Client: The target is Immunity protein 10 from Bacteroidota: MKHTKISEDNMKINCIEILINDEELGCQLTFSDKKELGEDSENMTVQELIDSLGKYLLIQRSYPEDEFESDYIHFETHDKKCSGELIDYEMFLSKERFELNLLNEKIEVLINPTQKEYSELKKILPILTNNSGKITVSD

The starting design is a 64-residue minibinder: GFEEVKDILENKPVPIGLLVEMALYYQEEFDKDPGSKDIRYILELTKAKLRLVAFGVPLFIPPR

Predicted complex (target, then binder):
């Protein structure tokens, strides 16, 4: 029996929440297997707070302030060893799946977006990647 | 040091992974020394920032 199924739990996210933000300084996309917390979070222990974050993939592009700055794209996951700056990557999007493919790792996110969420994903990904052409969309 | 950590938490955006590590670390330090006001302050501030993340408040990482 191969152990790939166990080792991929931290690299596979069953997403129930998609958050997209586009602001002056940058844009951010987050996939999470947990919903946002309610009002009762003040009494949570450290472990409860960490558990409430669940498994997540966050990708953020910081917009260059002028033409002399390079792009900076940050990603992070619930596994700190799988986080950093995105340099050599490919992205794949379909209605059922988002993938972030790195040199040594693959992050697979299972999604079930609404039609509006899927449309917004298709809009934000080129912005997030500065139209680099590193995105494959399979409608 | 403590003052460096305090400045980072108060004045700078911090990656989620670092907040998680700090929360775990300072919870252990608090359990060892619950009377320390400094440890308690850092722990509570770190937890407050984690709550913001859990509420979906974006914590943008600034460019270098």
């Amino acid at each position: 029996m191969k152990h790939t199924k166990i080792s991929e739990d931290n690299m596979k996210i069953n997403c129930i929440e998609i958050l997209i933000n586009d602001e002056e300084l940058g844009c951010q996309l987050t996939f999470s297997d947990k919903k946002e917390l309610g009002e009762d979070s003040e009494n949570m222990t450290v472990q409860e707070l960490i558990d409430s974050l669940g498994k997540y993939l966050l990708i953020q592009r910081s917009y260059p302030e002028d033409e002399f700055e390079s792009d900076y794209i940050h990603f992070e996951t619930h596994d700190k060893k799988c986080s950093g700056e995105l340099i050599d990557y490919e992205m794949f999007l379909s209605k059922e799946r988002f993938e972030l493919n790195l040199l040594n790792e693959k992050i697979e996110v299972l999604i079930n977006p609404t039609q509006k969420e899927y449309s917004e994903l298709k809009k934000i990904l080129p912005i997030l990647t500065n139209n680099s052409g590193k995105i494959t969309v399979s409608d | 040091g403590f003052e460096e950590v305090k400045d980072i938490l108060e004045n700078k955006p911090v990656p989620i992974g670092l907040l998680v590590e700090m929360a775990l670390y300072y919870q252990e330090e608090f359990d060892k020394d619950p009377g320390s006001k400094d440890i308690r302050y850092i722990l509570e501030l770190t937890k407050a920032k984690l709550r913001l993340v859990a509420f979906g408040v974006p914590l943008f990482i600034p460019p270098r």

Where does it sit?

Consultant: Its second and third helices lie against target V46, L49, I50 and L53. Binder I16 reaches target Y56 and E76, while binder F55 meets target L37. All structures and binding effects here come from computational prediction, not laboratory measurement.

Client: Round one changes the binder's L to R at position 50, F to Y at position 60 and P to Q at position 63. What happens?

Consultant: The variant is predicted to bind far more weakly. Originally, L50 in helix 3 grazes target L49 and L53, tail residue F60 rests on target Q28 and Q60, and P63 has no stable partner. The variant cannot be placed reliably, so no single substitution can be blamed.

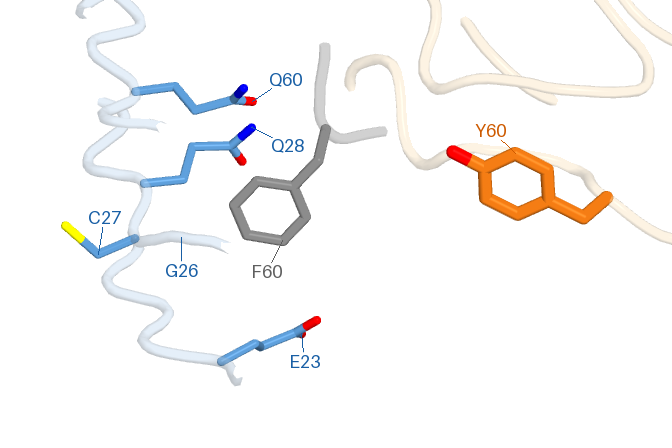
F to Y at position 60, overlaid on the earlier pose near target Q28 and Q60, with the old side chain gray, the new one orange and target residues blue. Here and below, any dashes link polar atoms that lie close in one sampled model; the description keeps to bonds found in a majority of the models.

Client: What about I to L at position 42?

Consultant: That is predicted to be neutral, so the start remains the current lead. The pose shifts, but neither side chain holds a target contact from this helix 3 position.

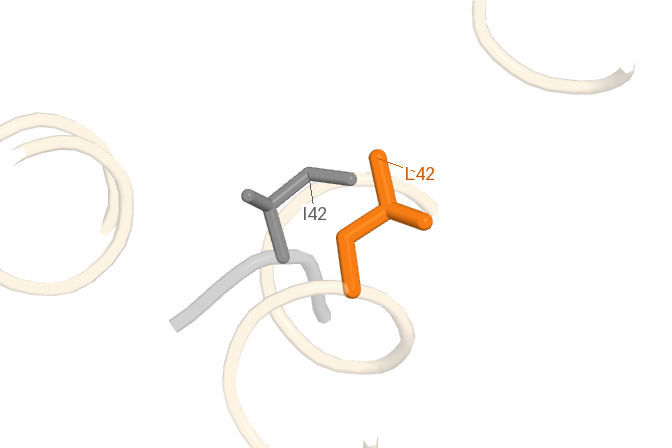
I to L at position 42, with no target residue close enough to draw.

Client: And R to M at position 51, in helix 3?

Consultant: This is predicted to bind far more tightly and becomes the current lead. Arginine lies against target S41, E42 and L49; methionine keeps S41 and L49. Elsewhere, binder I16 gains target L53, and binder P13 and V53 gain target Q28, with V53 leaving L53. The benefit may lie in this resettling more than in the lost charge.

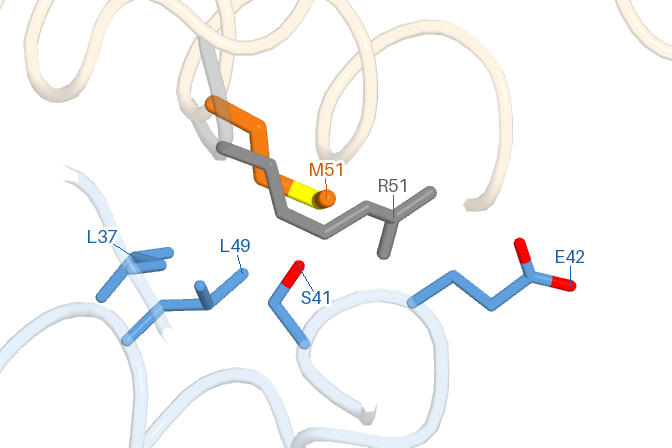
R to M at position 51, with the old binder overlaid on the new pose near target S41, E42 and L49.

Client: Next is I to V at position 16, in helix 2.

Consultant: It is predicted to impair binding and is dropped. Isoleucine nestles against target L53, Y56 and L58. Valine, one carbon shorter, keeps the backbone hydrogen bond to target E76 but leans on E76 instead of those three, and the pose shifts. That hydrophobic cluster probably needs the longer reach.

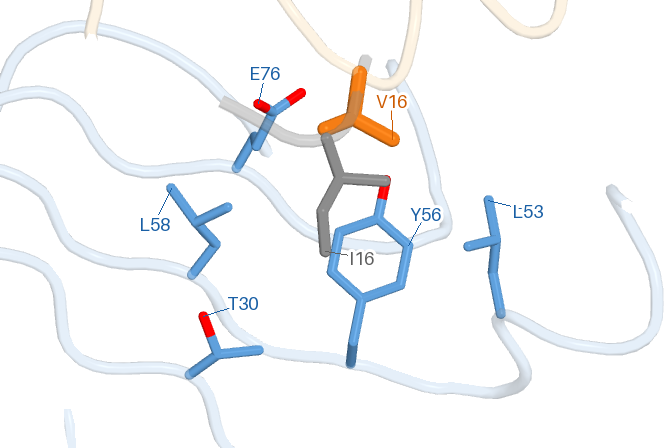
I to V at position 16, near target L53, Y56, L58 and E76.

Client: What if I to L at position 42 comes with F to K at position 60?

Consultant: The pair is predicted to improve binding, and both carry forward. In the current lead, F60 has no lasting contact, whereas lysine forms a salt bridge with target E42. Position 42 still has no partner and its substitution looked neutral earlier, so the new charge pair is the likelier cause.

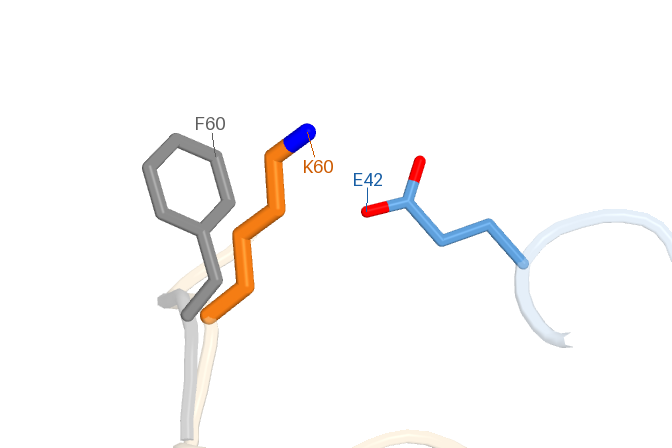
F to K at position 60, beside target E42.

Client: Round six has A to R at position 48 and L to Q at position 52.

Consultant: Predicted binding is about the same, so neither is kept. Both are in helix 3, where position 48 stays free of the target and glutamine meets target N21 just as leucine does.

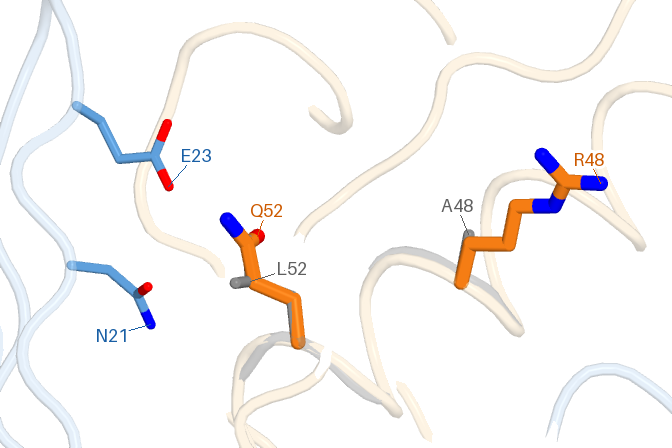
L to Q at position 52 and A to R at position 48, with target N21 and E23.

Client: How about N to Y at position 11, K to H at position 12 and P to D at position 13?

Consultant: Together they are predicted to be neutral, and the current lead stands. At the end of helix 1, position 11 loses only glancing contacts. In the following loop, histidine stays on target L25 but lacks lysine's salt bridge to target E65. Aspartate keeps proline's contact with target Q28 and hydrogen bonds to the target's C27 backbone, but sits near the like charge of target E23. Gains and losses may cancel.

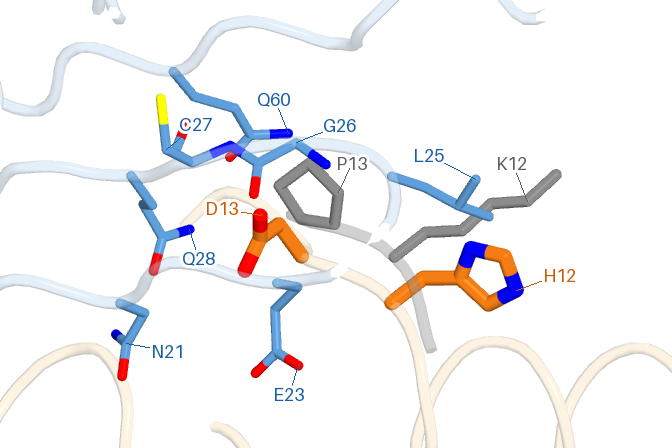
P to D at position 13 and K to H at position 12, near target E23, L25, C27 and Q28.

Client: Then V to Q at position 53 with F to M at position 55?

Consultant: This helix 3 pair is predicted to be strongly deleterious. Glutamine retains valine's contact with target Q28 and adds a hydrogen bond. Phenylalanine spans target L37, S52 and L53, but methionine reaches only L37. Losing the broad ring is a plausible cause, though the two substitutions are not separated.

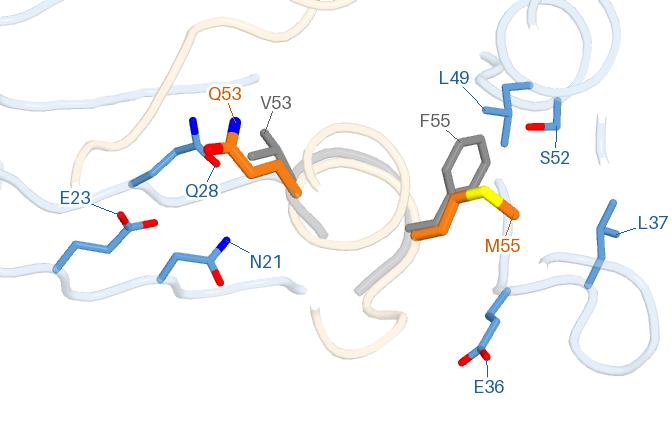
F to M at position 55 and V to Q at position 53, near target Q28, L37 and S52.

Client: What of I to E at position 16, A to R at position 23 and K to N at position 60?

Consultant: They are predicted to impair binding severely, and no dependable pose emerges. In the current lead, I16 occupies the hydrophobic cluster, A23 in helix 2 touches target V46, and K60 pairs with target E42. A buried charge, crowding or the lost salt bridge could each contribute.

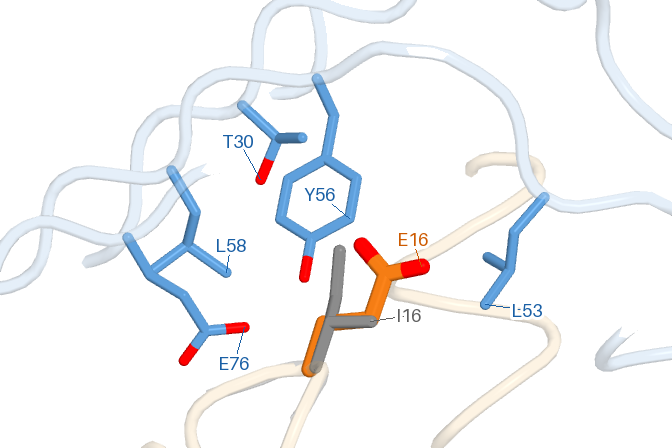
I to E at position 16, overlaid on the earlier pose near target L53, Y56 and L58.

Client: Round ten is E to I at position 10.

Consultant: Predicted binding hardly moves, and the current lead stays. Either residue, in helix 1, only brushes target E23.

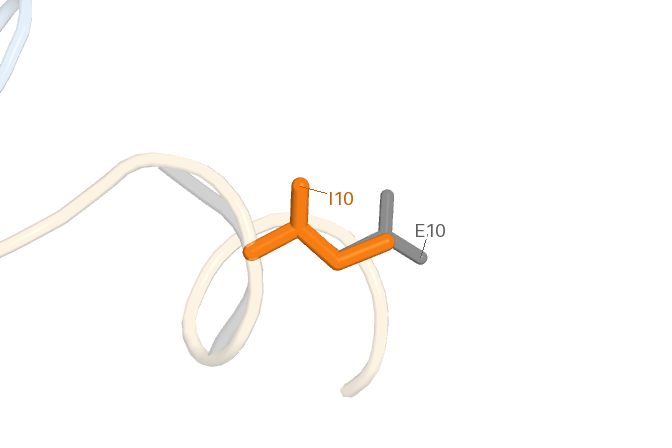
E to I at position 10, with no target residue near enough to show.

Client: And P to L at position 13?

Consultant: It is predicted to be neutral and is not adopted. Leucine covers the same target residues as proline, E23, G26, Q28 and Q60, and adds C27. However, binder K12 lets go of target L25 and E65, perhaps offsetting that gain.

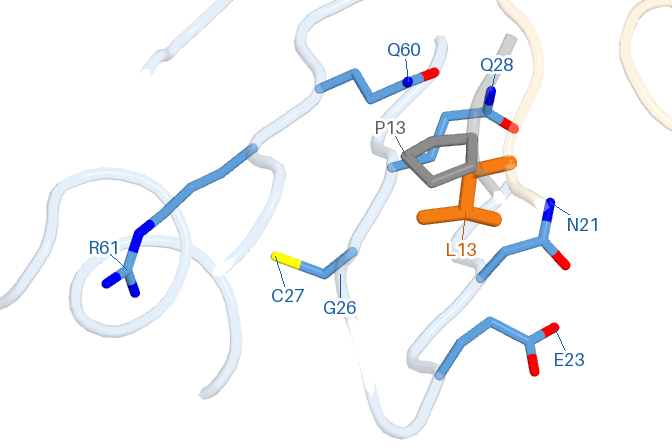
P to L at position 13, near target E23, G26, C27, Q28 and Q60.

Client: Next come V to N at position 53 and G to I at position 56.

Consultant: The variant is predicted to bind much more weakly. Asparagine trades valine's packing against target Q28 for a hydrogen bond to target N21. In the loop, where glycine hardly engages, isoleucine meets target E17, L19 and E36 and bonds backbone to backbone with target L37. These added contacts do not explain the decline; losing a nonpolar residue at 53 or glycine's flexibility at 56 might.

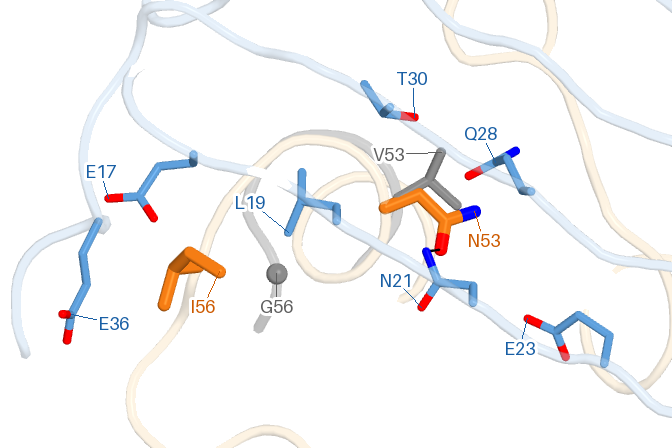
V to N at position 53 and G to I at position 56, near target L19, N21, Q28 and E36.

Client: What does R to Q at position 64 do?

Consultant: It is predicted to leave binding essentially unchanged and is not kept. The binder's terminal residue has no persistent target contact in either form.

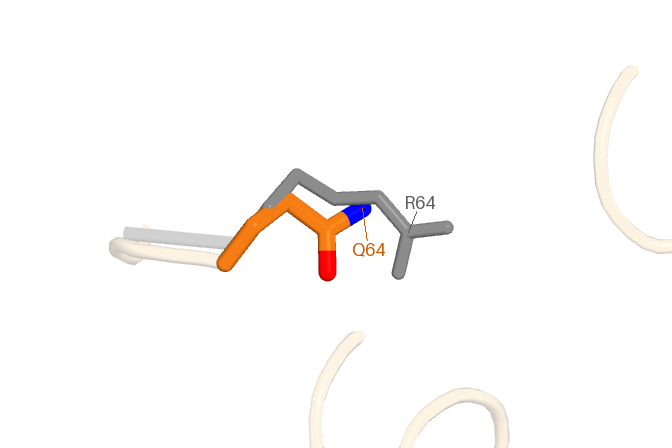
R to Q at position 64, with no target residue within drawing range.

Client: Now E to I at position 10, K to H at position 47 and M to R at position 51?

Consultant: The combination is predicted to be beneficial and becomes the current lead. In helix 3, histidine preserves lysine's contacts with target V46, L49 and the M44 backbone, and adds target E42. Arginine also regains E42, while position 10 stays marginal. Binder L50 and F55 gain target L49, and F55 adds a backbone hydrogen bond to target L37. Since methionine was strongly favored in round three, the preference at 51 may depend on its neighbors, but no substitution is isolated here.

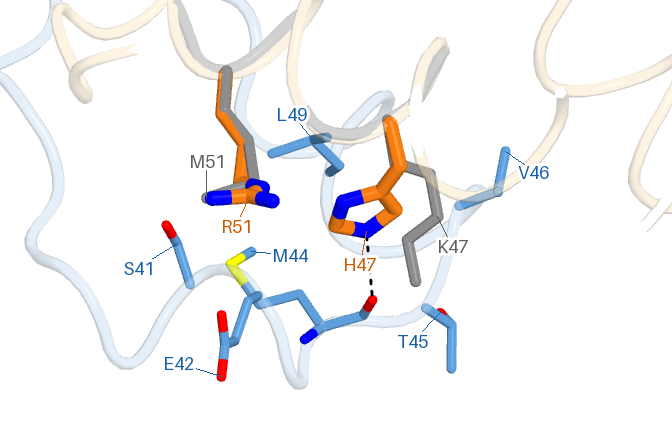
K to H at position 47 and M to R at position 51, near target E42, M44, V46 and L49.

Client: How does K to A at position 12 fare?

Consultant: It is predicted to be neutral, so lysine stays. Alanine still touches target L25 but gives up the salt bridge to target E65, while binder N11 gains target E24 and L25. That bridge appears dispensable.

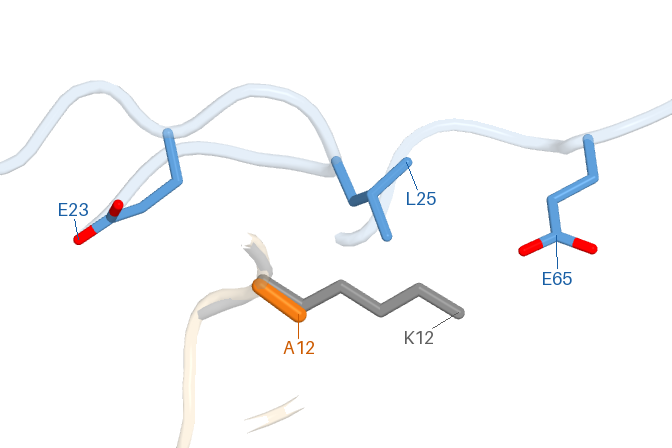
K to A at position 12, near target E23, L25 and E65.

Client: What about P to Q at position 15, L to F at position 52 and F to M at position 55?

Consultant: These are predicted to impair binding. Glutamine, just before helix 2, keeps proline's partners, target Q60 and H74, now with hydrogen bonds, and position 52 stays on target N21. Methionine retains only target L49, losing L37, S52 and L53. That echoes round eight and casts suspicion on position 55 without proving it responsible.

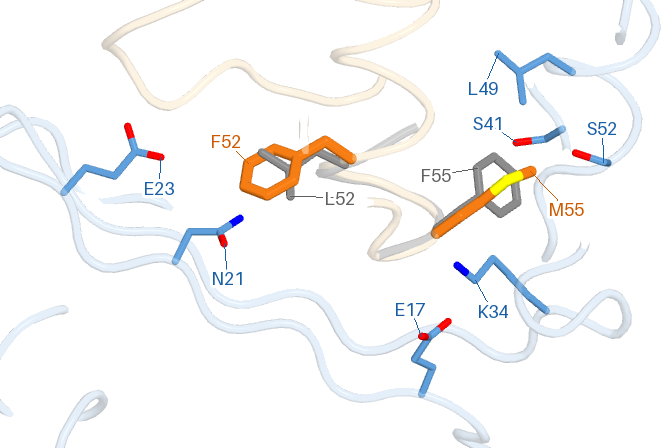
F to M at position 55 and L to F at position 52, near target N21, L49 and S52.

Client: And V to T at position 14, L to K at position 24 and K to D at position 49?

Consultant: This design is predicted to bind far more weakly, in a shifted pose. Loop position 14 loses its backbone hydrogen bond to target Q28. In helix 2, lysine replaces leucine against target I50, putting a charge by a nonpolar surface. In helix 3, aspartate forfeits lysine's salt bridge to target E23. Any of these could matter.

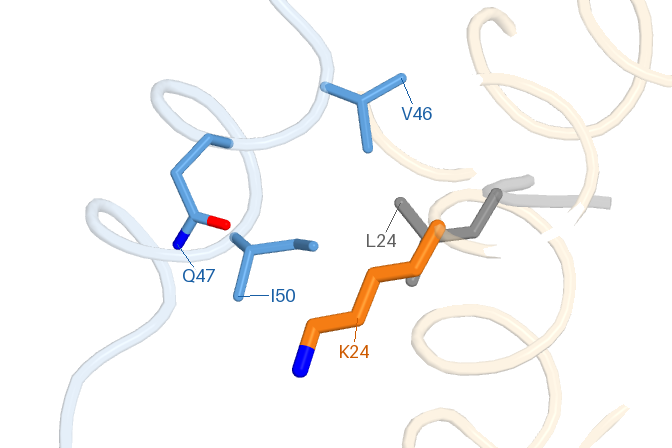
L to K at position 24, near target V46, Q47 and I50.

Client: What follows from R to E at position 51 and F to Q at position 55?

Consultant: They are predicted to be strongly deleterious. Glutamate touches the same residues as arginine but brings a negative charge beside target E42. Glutamine exchanges phenylalanine's contacts with target L37, L49, S52 and L53 for a hydrogen bond to target S41. Both repulsion and lost packing are plausible causes.

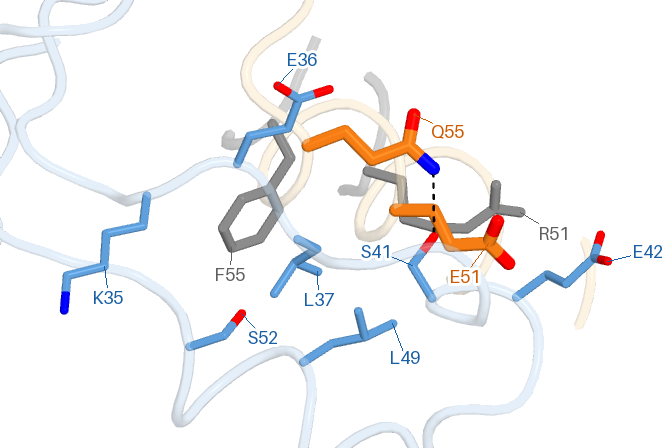
F to Q at position 55 and R to E at position 51, near target L37, S41, E42 and L49.

Client: Which design comes out best?

Consultant: The one from round fourteen, predicted to bind far more tightly than the start. It carries I10, L42, H47 and K60, with position 51 back at arginine. Its sequence is: GFEEVKDILINKPVPIGLLVEMALYYQEEFDKDPGSKDIRYLLELTHAKLRLVAFGVPLKIPPR

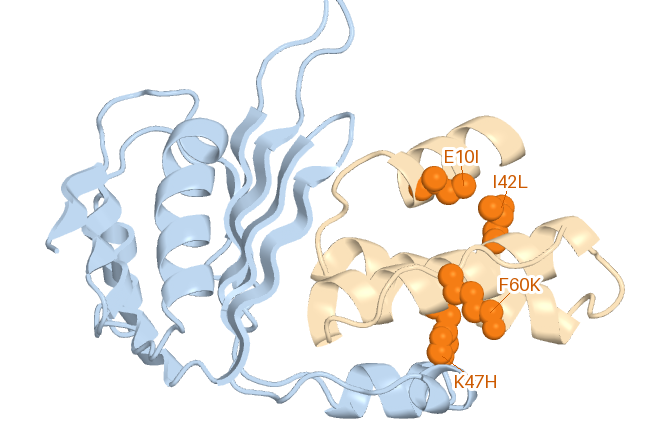
The final complex, with the target pale blue, the binder pale orange and side chains that differ from the start as orange spheres.

Client: So what does this target want from a binder?

Consultant: The predictions favor hydrophobic anchors: isoleucine at binder position 16 for target L53, Y56 and L58 and, judging from combined substitutions, phenylalanine at 55 for target L37, L49 and L53. Nonpolar binder V20, A23 and L24 cover target V46 and I50, and binder V53 rests on target Q28.

Around that core, they favor binder K60 and K49 opposite target E42 and E23, and a long side chain at 51, either methionine or, alongside H47, arginine. Binder positions 10 to 13, 42, 48 and 64 tolerate the substitutions tried.

They disfavor shortening binder I16. With less certainty about individual causes, they also argue against replacing binder F55, making 53 polar, placing charges at 16, 23, 24 or 50, and putting acidic residues at 49 or 51, next to the target's glutamates.